Interviewer: How does a small helical protein grip a patch where greasy side chains lie among charges and exposed loop backbone? That is the problem on the crossover junction endodeoxyribonuclease RuvC from Candidatus Staskawiczbacteria.

The target: MIIIGIDPGIAITGYGIISTKKAKHLRQDRNEKPKVIDFGCIITNKSDSMGERLKIIHQQVNILIEKHKPDVVSIESLYFFKNLKTAIPVSQAKGVILLSAAKSNISICEFTPLQVKMTVVGFGKAEKRQVQEMTKQLLDLSSFNLKEKNRKKDDAFDALGIALCAFLKDFTL

The starting minibinder: MSKKAKKELKEILEKVKYYKKQGNNNKNLFKYLIKLLRAMKAAETDEEYEAFRKEFKKVRKILRELD

Predicted structure:
Amino acid sequence: MIIIGIDPGIAITGYGIISTKKAKHLRQDRNEKPKVIDFGCIITNKSDSMGERLKIIHQQVNILIEKHKPDVVSIESLYFFKNLKTAIPVSQAKGVILLSAAKSNISICEFTPLQVKMTVVGFGKAEKRQVQEMTKQLLDLSSFNLKEKNRKKDDAFDALGIALCAFLKDFTL
Amino acid sequence: MSKKAKKELKEILEKVKYYKKQGNNNKNLFKYLIKLLRAMKAAETDEEYEAFRKEFKKVRKILRELD
């Protein structure tokens, strides 16, 4: 099963692709980690029109879908916004991503920020760094060099946590 | 359980008890949540795995109650 996790945003959209097996074997199941296939960011330029930025996001997500042929798109849900000016561009980016998944007949899972914390870490007041640390522990990242980090890699890593939610909703630690 | 696993679990139990009493110790308790997860993955027997898993679930419940 291939899962693509998406952290939507107009300037930066994070993505993470994981591969997992659904095997119910005793000792192997307790130690099985989903393998990270890839993770990264889709970046748009603030000098471009909103339409052009949304077009880039749509095109790049379509490329990811074609390349990886995911069974599930896992996306963060917009639940609590204190500032509508921030919420609207994120909602527009999410809409384009949902369109891409729908055009390819891919199942969608949605998780609120609270649901991500509860699913990955198990408590609602978890800090972002704690979610990232638990995500790192639960995934097989052996194919990637994690020595270098920046803001863009943090957004991509958050998308891996969102992908992990789709895997974990059917499994309990 | 191996002698090493028993010692590790005992140390974790003592530290979790200490930080639980202090309250408002999310970061310290989370460190032991991660240690327990690693111990579960390194466990050599089902008995060791379940002993660490039981404490992992307990620490997670404590952290949830601090919400």
């Amino acid at each position: 099963m291939i899962i693509i996790g998406i952290d939507p945003g107009i300037a930066i959209t994070g993505y993470g692709i994981i591969s997992t097996k659904k095997a119910k074997h005793l000792r192997q199941d307790r130690n099985e980690k989903p393998k990270v296939i890839d993770f990264g960011c889709i970046i748009t330029n603030k000098s471009d029109s909103m339409g052009e930025r949304l077009k880039i996001i749509h095109q790049q997500v379509n490329i990811l879908i074609e390349k990886h042929k995911p069974d599930v798109v896992s996306i963060e849900s917009l639940y609590f916004f204190k500032n509508l000016k921030t919420a609207i561009p994120v909602s527009q980016a999410k809409g384009v991503i949902l369109l891409s998944a729908a055009k390819s007949n891919i199942s969608i899972c949605e998780f609120t920020p609270l649901q991500v914390k509860m699913t990955v870490v198990g408590f609602g007041k978890a800090e972002k760094r704690q979610v990232q640390e638990m995500t790192k522990q639960l995934l097989d990242l052996s194919s990637f060099n994690l020595k270098e980090k920046n803001r863009k890699k943090d957004d991509a890593f958050d998308a891996l946590g969102i992908a992990l939610c789709a895997f974990l909703k059917d499994f309990t630690l | 359980m191996s002698k090493k696993a028993k010692k590790e679990l005992k140390e974790i139990l003592e530290k979790v008890k200490y930080y639980k009493k202090q309250g408002n110790n999310n970061k310290n308790l989370f460190k032991y949540l991660i240690k327990l997860l690693r111990a579960m993955k390194a466990a050599e027997t089902d008995e060791e795995y379940e002993a660490f898993r039981k404490e992992f679930k307990k620490v997670r419940k404590i952290l949830r109650e601090l919400d």

Designer: Every structure and every shift in binding here is computed, not measured. Each mutant is compared with the template, the best design so far.

Interviewer: Does L37E, K41Y, D67Y bind better or worse?

Designer: Binder Leu37 rests on target Gln137 and Leu138, Lys41 on target Lys33, and Asp67 hydrogen-bonds to the target's Gly124 and Lys125 backbone. Predicted binding is far worse. Tyr67 loses those bonds and Glu37 puts charge against a leucine; either could hurt.

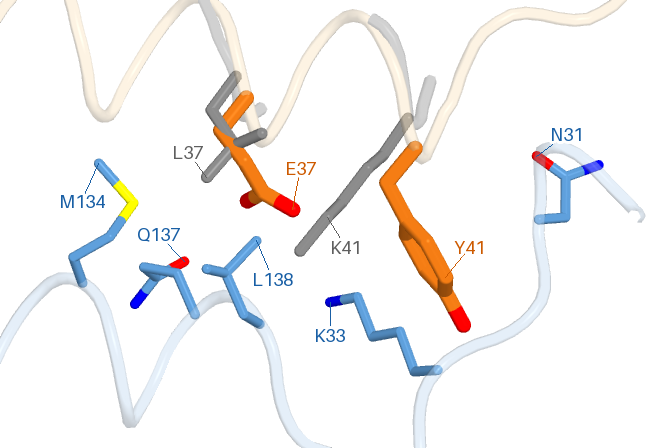
L37E and K41Y near target Lys33, Gln137 and Leu138, with old side chains gray, new ones orange and target residues blue. Only one of the repeated predictions is pictured each time, with dashes for its possible hydrogen bonds; the text counts only contacts that most of the models share.

Interviewer: Any benefit from R60W?

Designer: Binder Arg60 lies against target Gly122 and hydrogen-bonds to the Leu173 backbone. The change is a large predicted liability. No reliable bound arrangement emerges; perhaps a rigid indole cannot fit where a flexible chain does.

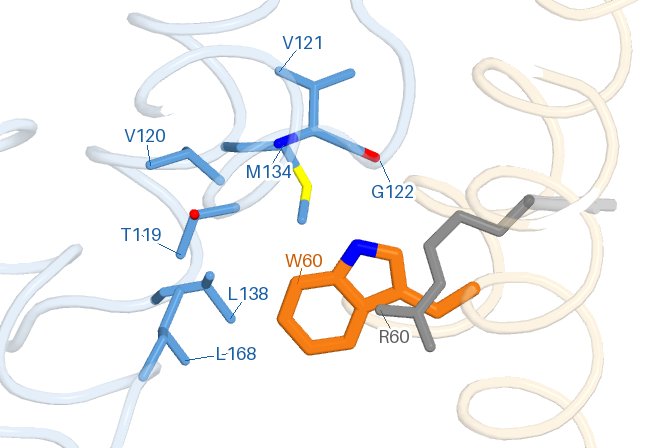
R60W near target Val121 and Gly122.

Interviewer: Is D46V with R60L enhancing or reducing?

Designer: Besides Arg60's contacts, this involves binder Asp46's salt bridge to target Arg27. It is expected to be strongly reducing. The placement is uncertain, but neither new side chain can form polar bonds.

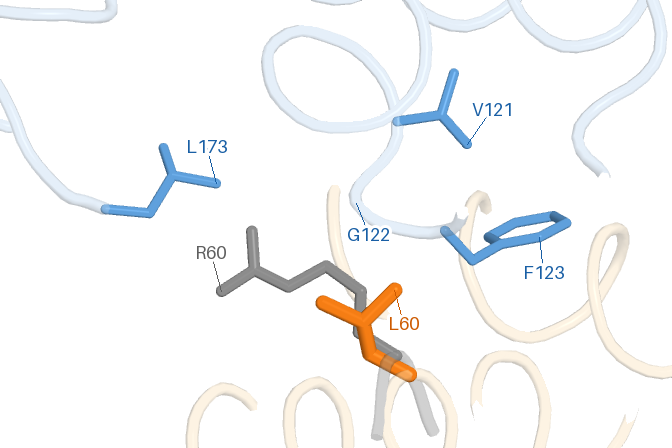
R60L near target Gly122 and Leu173.

Interviewer: Does E44D with R53Q favour binding?

Designer: Binder Glu44 only grazes target Arg30, and Arg53 grazes target Thr172 and Leu173. Predicted binding hardly moves. Asp44 loses touch and Gln53 brushes Leu173, so little was probably at stake.

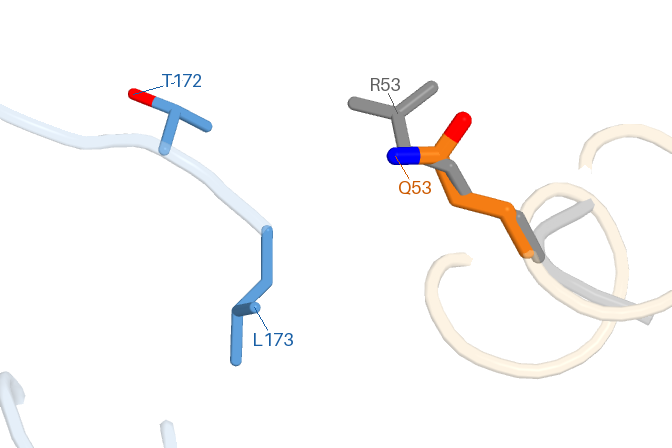
R53Q near target Thr172 and Leu173.

Interviewer: Can L63Q out-bind the template?

Designer: Binder Leu63 leans on target Phe123. The mutant is predicted to fall far short. Gln63 still reaches the ring, but binder Phe30 loses it. An amide probably disrupts this greasy cluster.

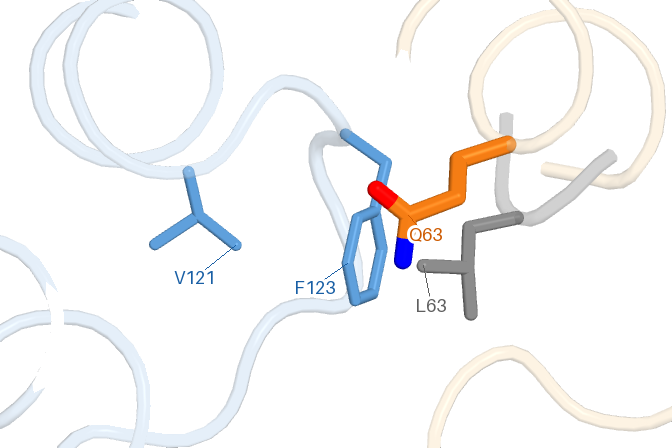
L63Q near target Val121 and Phe123.

Interviewer: How does R60Q with L63R affect affinity?

Designer: The old residues cover target Gly122 and Phe123. Predicted affinity decreases sharply. There is no trustworthy complex to inspect, though both positions have already proved sensitive alone.

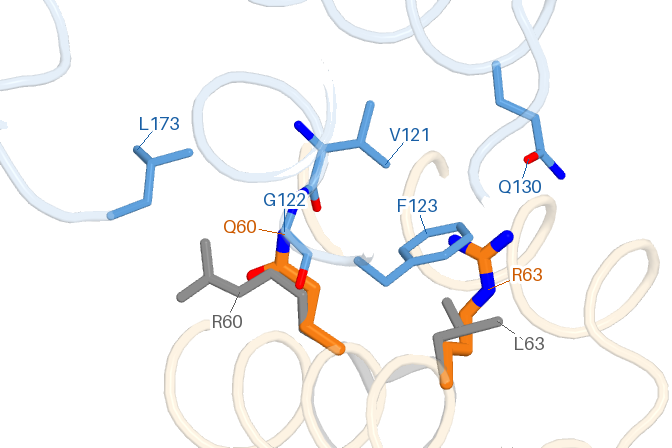
R60Q and L63R, overlaid on the earlier pose, near target Gly122 and Phe123.

Interviewer: Would L33V with K41E be a better or worse order?

Designer: Binder Leu33 touches target Met134, and Lys41 sits by the like charge of target Lys33. They come out about the same in prediction. Val33 keeps its contact and Glu41 forms a salt bridge. An exposed ion pair may be worth little, or the smaller valine may offset it.

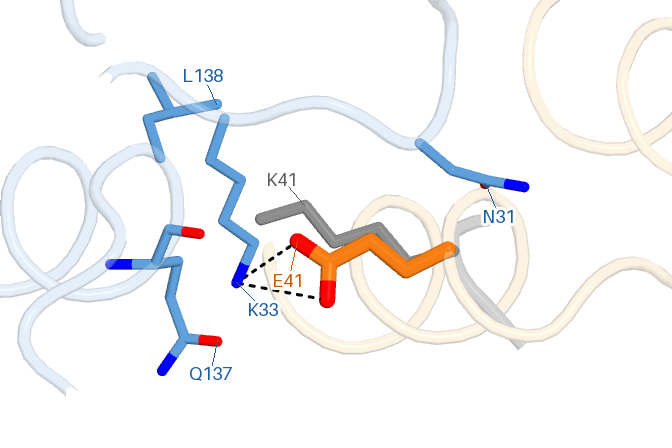
K41E near target Lys33.

Interviewer: Is there a benefit from F30Q, L33R, Y49W?

Designer: Binder Phe30 nestles among target Val121, Phe123, Gln130 and Glu133; Leu33 meets target Met134, and Tyr49 target Arg30. None is predicted, and the loss is large. The binder finds no convincing position, plausibly because two hydrophobic contacts turn polar.

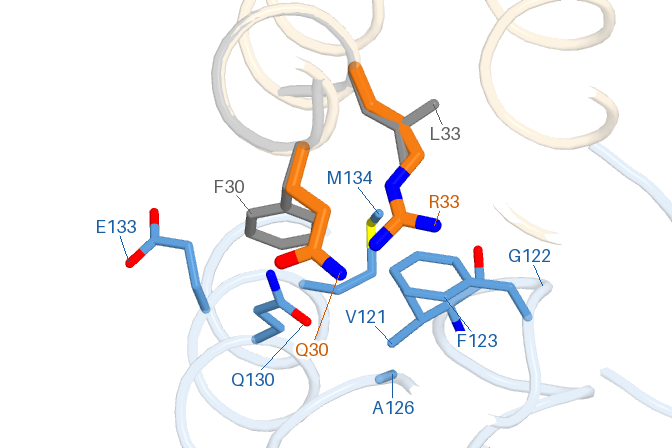
F30Q and L33R, overlaid on the earlier pose, near target Phe123 and Met134.

Interviewer: Should R53E with D67E enhance or reduce binding?

Designer: Binder Arg53 skims the target's tail, and Asp67 holds the target's Gly124 and Lys125 backbone. I expect a reduction. Glu67 keeps those bonds, but Glu53 disengages, and binder Phe56 and Arg60 lose target Leu173. Charge reversal may loosen the tail.

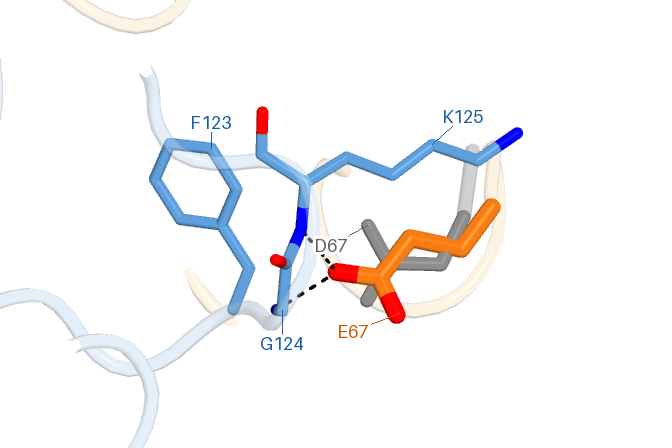
D67E near target Phe123, Gly124 and Lys125.

Interviewer: Is N26Q favoured or disfavoured?

Designer: Binder Asn26 hydrogen-bonds to target Gln130. The prediction favours the change, making this the template. Gln26 keeps the bond and also touches target Phe123, so the extra methylene seems to supply useful reach.

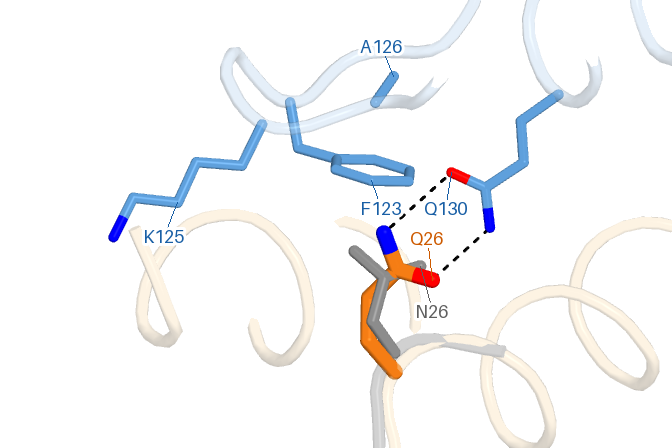
N26Q near target Phe123 and Gln130.

Interviewer: Can R60Y beat that template?

Designer: Binder Arg60 still links target Gly122 and Leu173. The mutant falls far short in prediction. Tyr60 bonds to the target's Met118 and Thr119 backbone, but binder Gln26, Arg38 and Arg64 lose hydrogen bonds. Accommodating the ring probably shifts the interface.

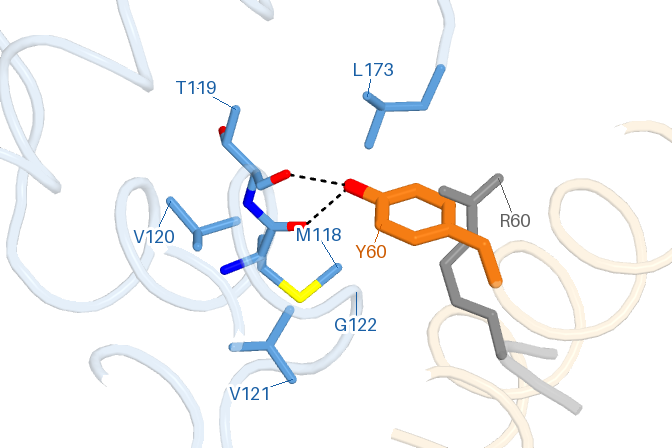
R60Y near target Met118, Thr119 and Gly122.

Interviewer: Evaluate L63F.

Designer: Binder Leu63 contacts target Phe123. Computed affinity decreases. Phe63 keeps that contact, but binder Phe30 loses target Val121 and Gln26 loses its hydrogen bond. Shape apparently matters as well as greasiness.

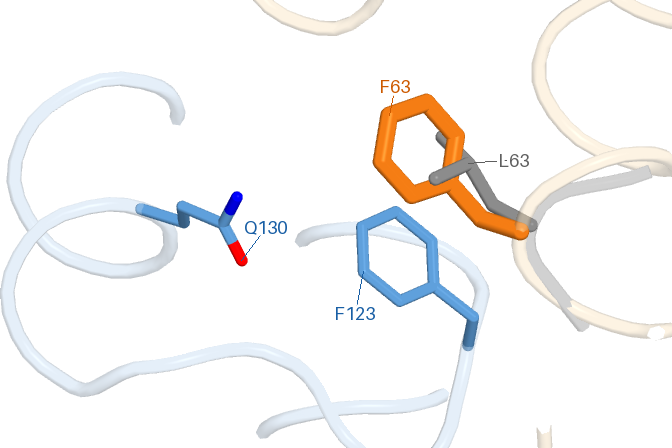
L63F near target Phe123 and Gln130.

Interviewer: Is K35L, L36A, K41Q better or worse?

Designer: Binder Lys35 and Leu36 have no lasting target contact; Lys41 sits by target Lys33 and bonds to the Gln137 backbone. Predicted binding improves, and all three changes enter the template. Gln41 keeps the bond without the repulsion, which may help, though no change is isolated. Binder Arg38 loses its salt bridge to target Glu133.

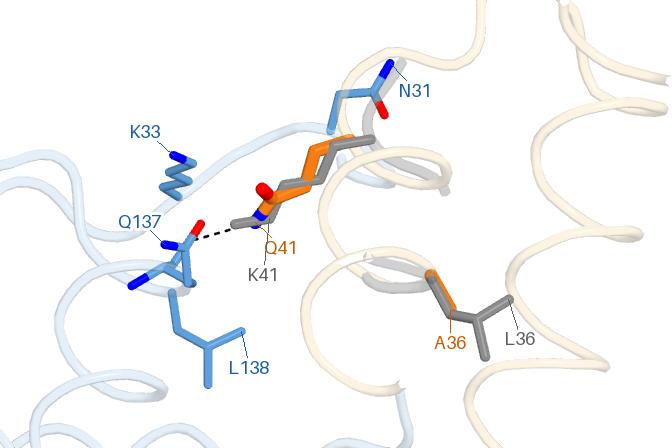
K41Q and L36A, with target Lys33 and Gln137.

Interviewer: Any gain from A43M, E44R, F56L?

Designer: Binder Ala43 and Glu44 brush target Arg30, while Phe56 rests on target Met134 and Leu173. This is a severe predicted liability. No dependable pose results. Losing the ring's coverage is one possible cause.

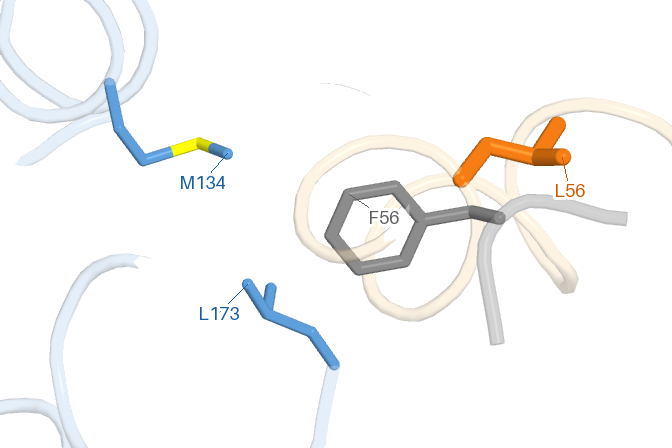
F56L, overlaid on the earlier pose, near target Met134 and Leu173.

Interviewer: Is F30W, R60I, D67E enhancing or reducing?

Designer: Binder Phe30, Arg60 and Asp67 all touch the target's stretch from Val121 to Lys125. A steep reduction is expected. The docking is unresolved, and although tryptophan may crowd the site, replacing Arg60 could suffice.

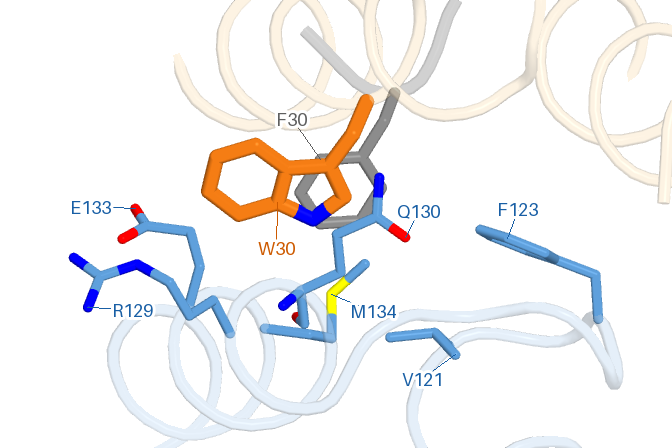
F30W, overlaid on the earlier pose, near target Val121, Phe123 and Glu133.

Interviewer: Does R60Y with R64K favour binding?

Designer: Binder Arg60 touches target Gly122; Arg64 bonds to that glycine's backbone and touches target Met118. The prediction strongly disfavours it. Tyr60 finds backbone partners, but Lys64 lacks arginine's bond and Gln26 loses its own. Again the ring may displace its neighbours.

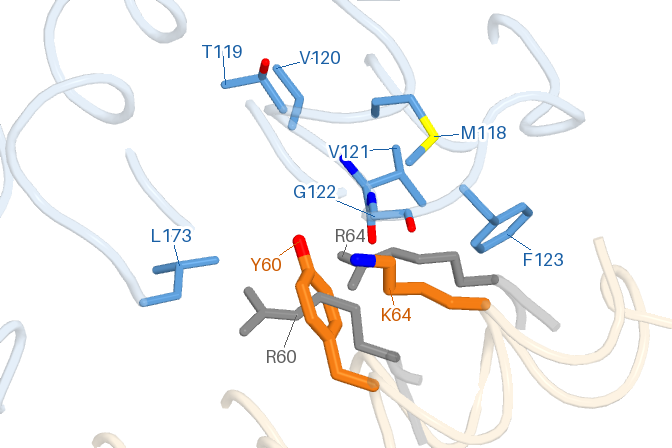
R60Y and R64K near target Met118, Val121 and Gly122.

Interviewer: Can L13K with K57R out-bind the template?

Designer: Binder Leu13 has no regular target contact, and Lys57 just reaches target Leu173. It can, by prediction, and becomes the template. Arg57 bonds to the Leu173 backbone, and binder Arg53 to that of target Thr172. Securing the tail likely helps, though Lys13, still off the interface, could contribute indirectly.

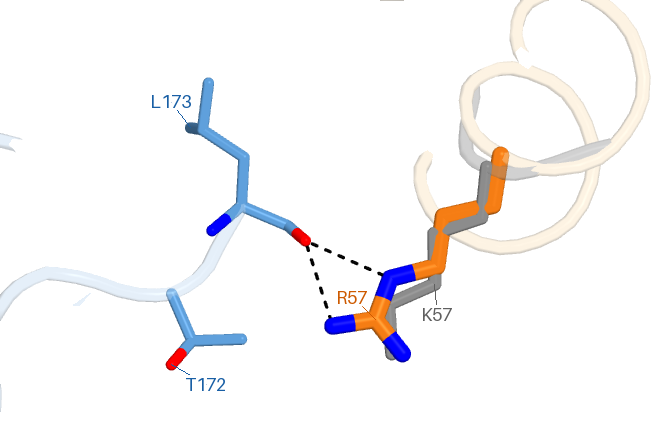
K57R near target Thr172 and Leu173.

Interviewer: What do K27I, R38M, R53Q do to affinity?

Designer: Binder Lys27 grazes target Glu127 and Gln130, Arg38 lies on target Gln137, and Arg53 holds the target's tail. Predicted affinity drops steeply. Ile27 loses contact, Met38 keeps it, and Gln53 lacks the Thr172 bond. R53Q looked harmless before that bond existed, but the blame here cannot be separated.

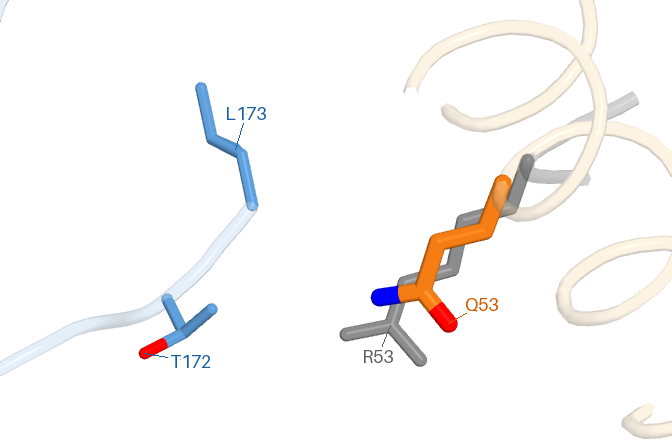
R53Q beside target Thr172 and Leu173.

Interviewer: Which design is best overall?

Designer: The one carrying L13K, N26Q, K35L, L36A, K41Q and K57R, predicted to bind far better than the start, with a confidently modelled interface.

Its sequence: MSKKAKKELKEIKEKVKYYKKQGNNQKNLFKYLILALRAMQAAETDEEYEAFRKEFRKVRKILRELD

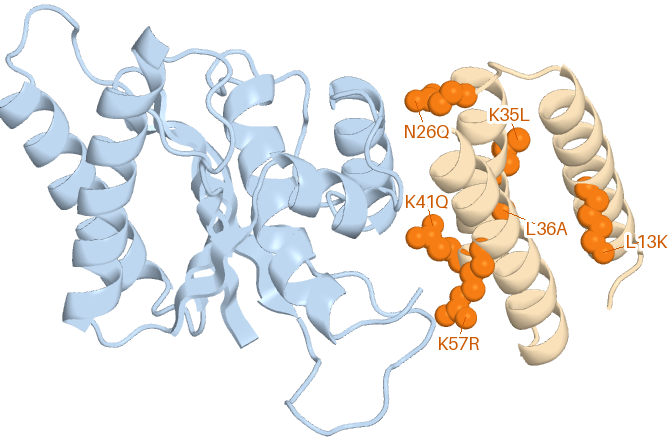
The final complex, with the target pale blue, the binder pale orange and changed side chains as orange spheres.

Interviewer: What does this target want from a binder?

Designer: The predictions favour a hydrophobic centre: binder Phe30 and Leu63 around target Phe123, Leu33, Ile34 and Leu37 along the target helix bearing Met134 and Leu138, and Phe56 on target Leu173. Around it, they favour polar side chains with reach. Binder Gln26 bonds to target Gln130, while Gln41, Arg53, Arg57, Arg64 and Asp67 bond to target backbone.

They also favour keeping binder Arg60, since every mutant replacing it fares far worse. Avoid rings there, glutamine or phenylalanine at binder position 63, and probably charge in the hydrophobic centre. A new bond is no guarantee of a predicted gain, especially when it costs others nearby.